User: The binder covers a largely helical face of a plasmid stabilization protein from Stenotrophomonas, where hydrophobic side chains lie among charged ones.

The target: MAWGRQAIEDRARQLVSAFERAVTLPDPHLFAAALARDNAIESEGDALDGAALYRLDAIKGTFLYATRDGRYLIAYQRTGNDVHIDRVLPTRRHSDGI

The starting binder, an 86-residue miniprotein: MSERELKKQLRDAKKALAALVKLYERAMRDEGGEDEEEVEEVAEADIEEAKEAAAKFKDQNPLIAKAGKLFKSIDDIIEFAKSKAQ

Modelled complex:
């Protein structure tokens, strides 16, 4: 399993945006929440690798996974048991609190 | 840049930004009440060291380096902490 460059940049962009809001408002708790969300994104993305062993033997193509908090879509590709994460995109256009 | 290097840069950025937010929280707290664990001896030399470390982080972390607003925000945090450290 691998995280693509754009997916890591997407995560970094979300963190930078949250940092700037946390210090501008100010509200430092916004960055703590963003850290927790990024940890969840990483954990849920890494778990996609194990999901191939559970139910999808020969499926390949591009897929979307909605994170449990409903804030992000993880775009990924499968080739057999290999997973490549391409993007981490917000589910709400121009949403506050992202 | 390899995935391994990008992931390291993301981890380094998370640690650095978290530390800066903690410094900011401590400076904000100095106004009214205080946590006994803080270092009241946050001298201007310590703040300048944090500024230099942040600058080195910017130079060594190209994943985040493109965010010009980020570096302005770091400078603002350091100036705020200096105004409260006294």

How do they fit together?

Reply: Every structure and outcome here comes from computation, with nothing measured in the lab. The binder's first helix runs from the target's W3 past F19 to P28, while its third helix and the preceding loop cover A12, V16, F19 and V23. Each design mutates the best binder so far, the parent, and is compared with it.

User: Does K69A improve binding?

Reply: No, predicted binding is neither better nor worse. The loop lysine rests against the target's E20, which alanine only grazes, so that side-chain contact seems dispensable. The parent keeps K69.

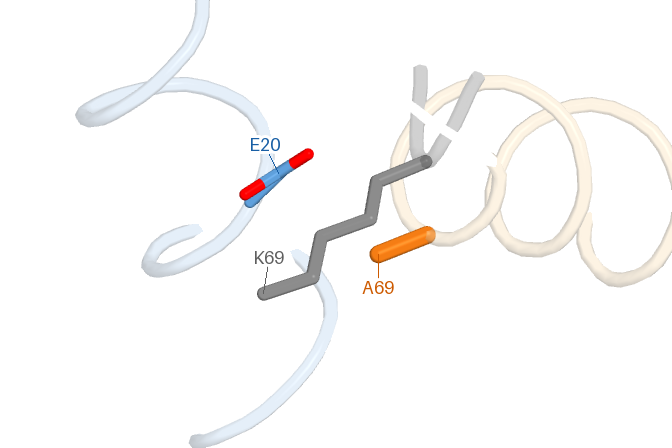
K69A beside the target's E20, with the old side chain gray, the new one orange and target residues blue. These views use one predicted model apiece and draw its polar contacts as dashes; a bond that most other predictions lack is treated as absent in the text.

User: Does binding survive M28L with E37D intact?

Reply: Yes, and it is predicted to improve. Leucine in the first helix meets the target's P26 and P28, as methionine does, and loop position 37 has no lasting target contact either way. Elsewhere, the binder's A67 and S73 gain contacts with the target's V16 and V23, respectively. Neither mutation can take sole credit, and both enter the new parent.

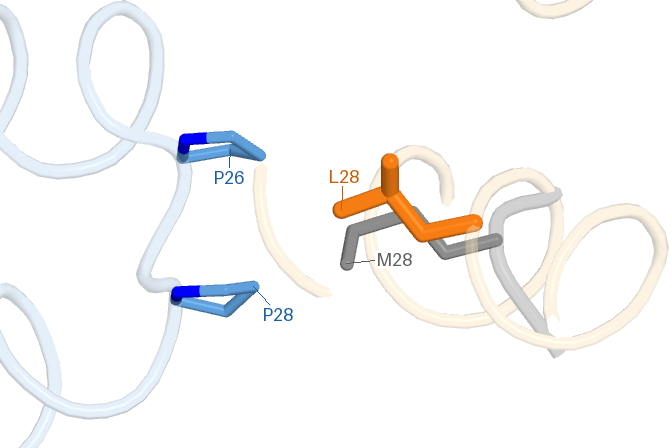
M28L with the target's P26 and P28.

User: Does L17V reduce affinity?

Reply: Yes, predicted affinity drops sharply. Valine still touches the target's F19 and F31 from the first helix, but being shorter and branched near the backbone, it may fill the space between them less well. The binder's E3 also slips from the target's A2 and W3 to G4 and R5. The parent stands.

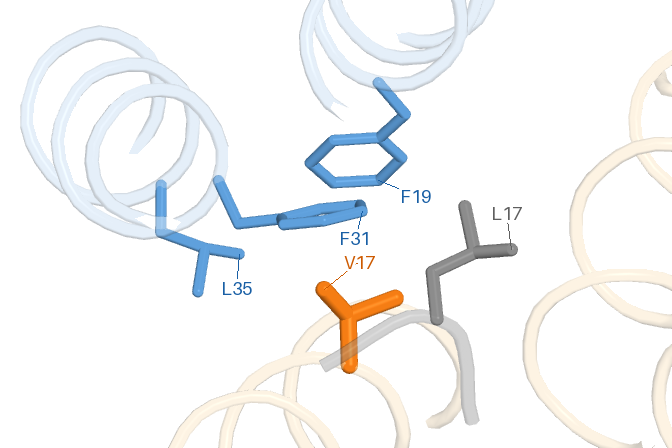
L17V with the target's F19, F31 and L35.

User: Is L17V together with L70I an improvement?

Reply: No, it is a large predicted regression. V17 touches the target's F19, F31 and now L35. In the third helix, I70 keeps leucine's contacts with the target's V16 and F19 but loses the backbone hydrogen bond to E20. The binder's E3 again leaves A2 and W3. Since L17V alone does comparable harm, the effect of L70I is unclear. Both are dropped.

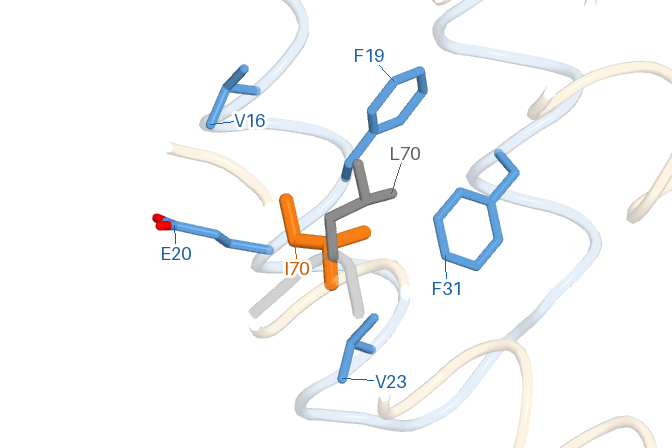
L70I with the target's V16, F19, E20, V23 and F31, the old binder laid onto the new pose.

User: Does binding hold up under F57I?

Reply: Yes, and the predicted improvement is large. Neither residue at this position in the second helix makes a steady target contact, so the contacts don't explain the gain. Isoleucine might suit the binder's own fold better. This design becomes the parent.

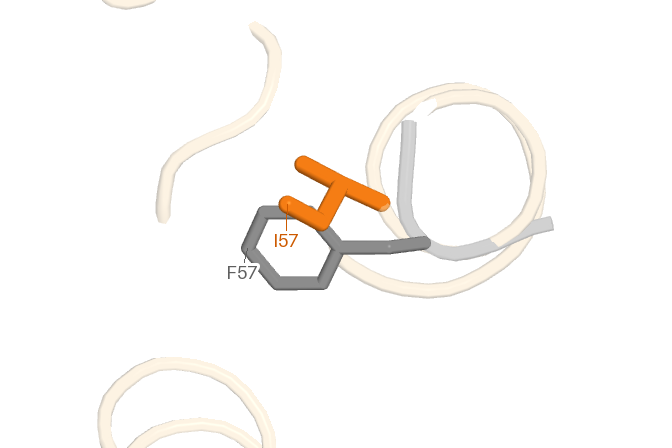
F57I, with no target residue close enough to be drawn.

User: Do Y24I and L28V lower affinity?

Reply: Yes, computed affinity decreases. Tyrosine in the first helix touches the target's V23 and P26 and hydrogen-bonds to the V23 backbone. Isoleucine touches F19 and V23 but cannot form that bond, and V28 falls out of contact with both prolines. The binder's I74 and I77 also lose the target's F19. A new salt bridge from the binder's K66 to the target's E9 apparently doesn't compensate, and the pair is discarded.

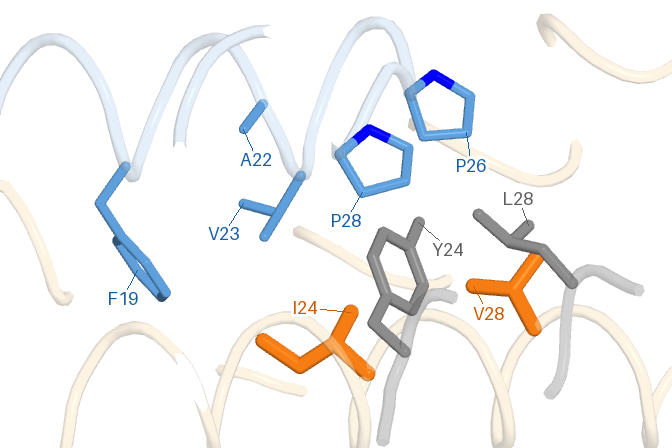
Y24I and L28V with the target's F19, A22, V23, P26 and P28.

User: Does E3D make a better binder?

Reply: No, the prediction is far worse. Near the start of the first helix, glutamate lies against the target's A2 and W3 and hydrogen-bonds to the W3 backbone. Aspartate retains only A2, and the binder's L70 loses its backbone bond to the target's E20. The charge is unchanged, so the shorter reach is the likely problem. E3 stays.

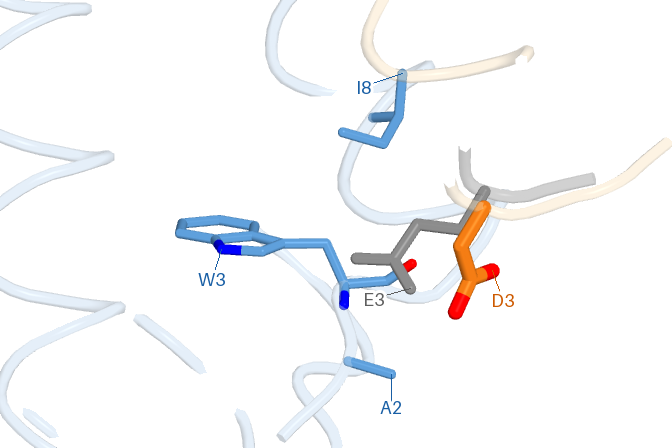
E3D with the target's A2, W3 and I8.

User: Does binding come through K14L intact?

Reply: No, it is predicted to weaken greatly. This first-helix lysine lays its carbon chain along the target's L15 and L35, forms a salt bridge with D38 and hydrogen-bonds to N39. Leucine keeps only the hydrophobic contacts. The polar ones seem worth more than any relief from repulsion by the target's nearby R11, and the parent keeps K14.

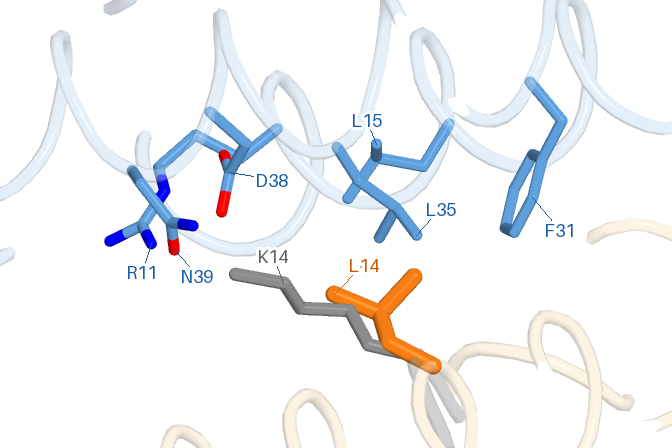
K14L with the target's R11, L15, F31, L35, D38 and N39.

User: Does L20N cost affinity?

Reply: Yes, modelled affinity falls steeply. Leucine in the first helix sits against the target's F19, whereas the polar asparagine finds no steady partner. The binder shifts, and its L28 loses the target's P28. This suggests that one hydrophobic contact helps seat the whole helix. The parent is unchanged.

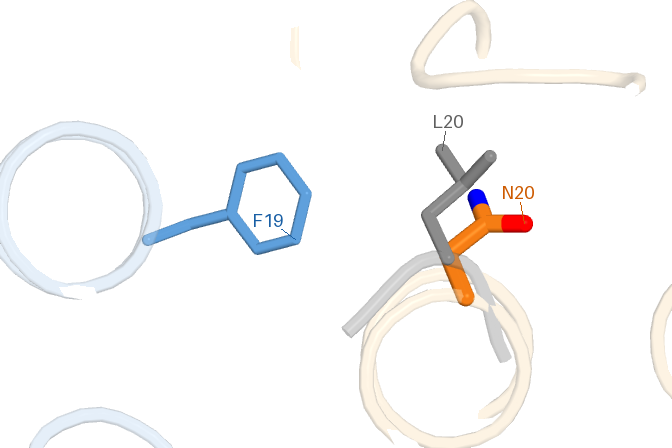
L20N with the target's F19.

User: Is L63H an improvement?

Reply: No, it is a predicted regression. The loop leucine covers the target's I8, E9 and A12, but histidine only brushes E9, and the binder's neighboring I64 loses the target's V16. A more polar, flat ring probably fits this patch poorly. L63 stays.

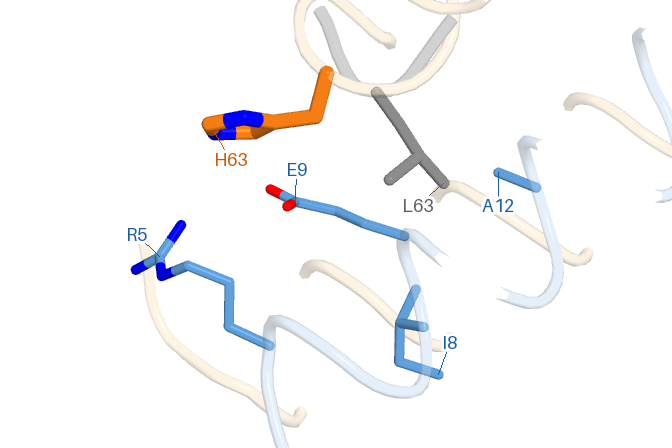
L63H with the target's R5, I8, E9 and A12.

User: Does binding survive K14T?

Reply: No, it weakens greatly in the prediction. Threonine reaches only the target's L35, giving up L15, the D38 salt bridge and the N39 hydrogen bond. Like leucine, it lacks lysine's length and charge, which likely explains both results. The mutation is dropped.

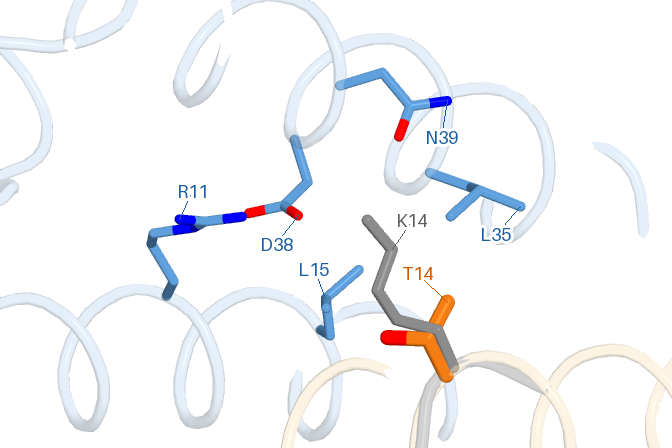
K14T with the target's R11, L15, L35, D38 and N39.

User: Does L20Y reduce affinity?

Reply: Yes, expected affinity is far lower. Tyrosine loses leucine's contact with the target's F19, and the binder moves to a different pose. Since a small amide and a large aromatic ring both have this effect, the position seems to need leucine's size as well as its hydrophobicity. L20 remains.

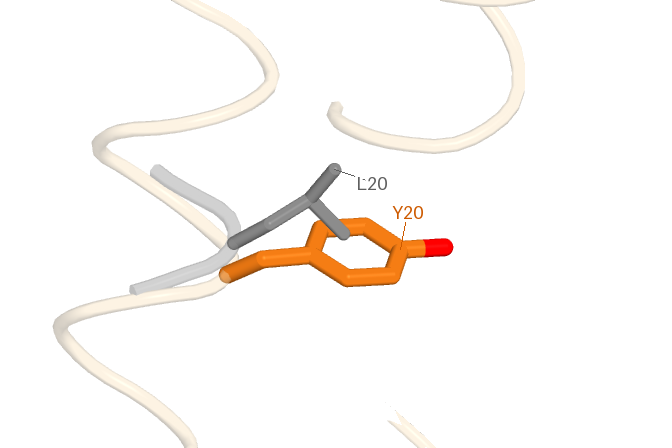
L20Y, the old binder laid onto the new pose, with no target residue close enough to be drawn.

User: Do E3K and L70N improve binding?

Reply: No, together they give a large predicted regression. K3 touches only the target's A2, losing W3 and the hydrogen bond, as aspartate does. N70 gives up the target's V16 and F19 and makes only glancing contact with E20. Either loss could be responsible, and new contacts from the binder's K66 and A67 don't appear to offset them. Neither mutation is kept.

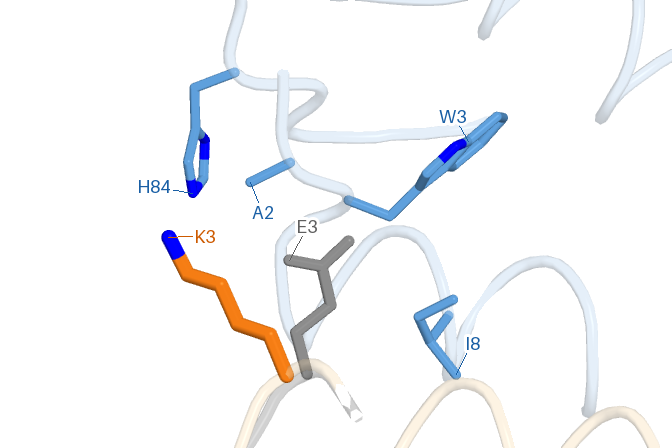
E3K with the target's A2, W3, I8 and H84.

User: Does binding withstand K14Q with L17M?

Reply: No, predicted binding is much weaker. Glutamine keeps the target's L15 and L35 and hydrogen-bonds to D38, but the salt bridge and the N39 bond are gone. Methionine preserves leucine's contacts with the target's F19 and F31. The lost charge fits the other results at binder position 14, though L17M may contribute. The parent stands.

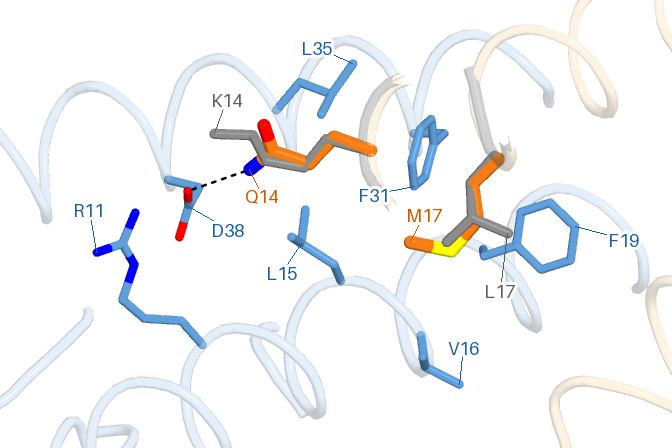
K14Q and L17M with the target's R11, L15, V16, F19, F31, L35 and D38.

User: Do L10I and L28K lower affinity?

Reply: Yes, the design is predicted to be far worse, and its placement is too uncertain to read contacts from. In the parent, L10 in the first helix lies against the target's I8, R11 and A12, and L28 meets the two prolines. Altered branching at one site or a charge at the other could disturb the fit. Both are discarded.

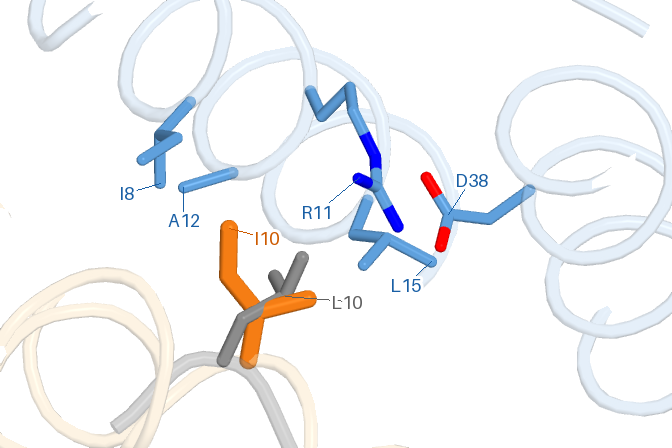
L10I with the target's I8, R11, A12, L15 and D38.

User: Are L28M and A67M an improvement?

Reply: Yes, predicted binding improves. The restored M28 keeps the contacts with the target's P26 and P28. In the loop, alanine scarcely reaches the target's V16, whereas methionine stretches across A12, R13 and V16. The binder's S73 also gains a contact with the target's E20, while K69 loses one. The extra surface covered by M67 is a plausible cause, though the two mutations are not separated. Both are carried forward.

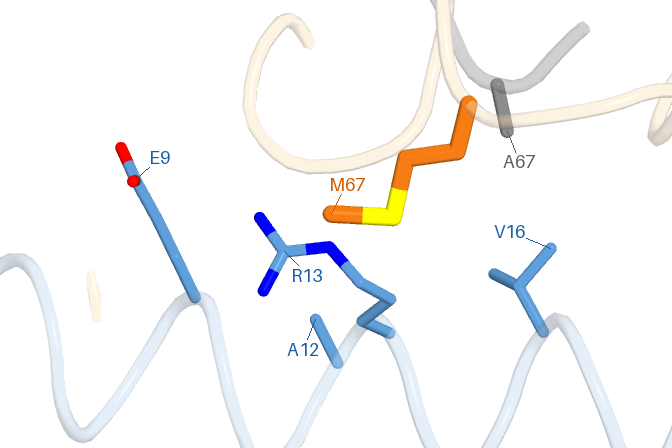
A67M with the target's E9, A12, R13 and V16.

User: Which design is best overall?

Reply: That last one. It differs from the start by E37D, F57I and A67M, has a confidently modelled interface and is predicted to bind far better.

Its sequence: MSERELKKQLRDAKKALAALVKLYERAMRDEGGEDEDEVEEVAEADIEEAKEAAAKIKDQNPLIAKMGKLFKSIDDIIEFAKSKAQ

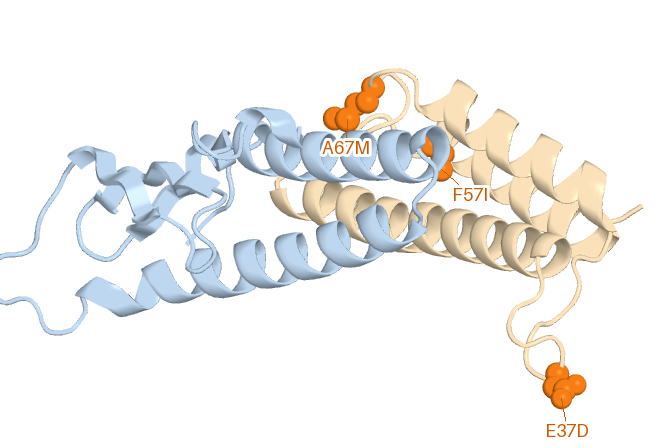
The whole final complex, with the target pale blue, the binder pale orange and side chains that differ from the start as orange spheres.

User: What does this target want from a binder?

Reply: The predictions favor a hydrophobic cluster around the target's F19, formed by the binder's L17, L20, V21, L70, I74 and I77. Leucine is preferred over valine at 17, and over asparagine or tyrosine at 20. In the binder's loop, they favor leucine at 63 against the target's I8 and A12, and probably methionine at 67 over V16. The target's P26 and P28 accept leucine or methionine at binder position 28. The binder's L10 and Y24 look worth keeping, though they are only changed in pairs.

The favored polar anchors are long ones: the binder's E3 reaching the target's W3 backbone, and its K14 reaching the target's D38 and N39. The binder's K69 seems optional, while isoleucine at 57 helps without touching the target. The predictions argue against shortening those anchors, removing the charge at 14, or putting polar or poorly fitting side chains on the target's hydrophobic patches.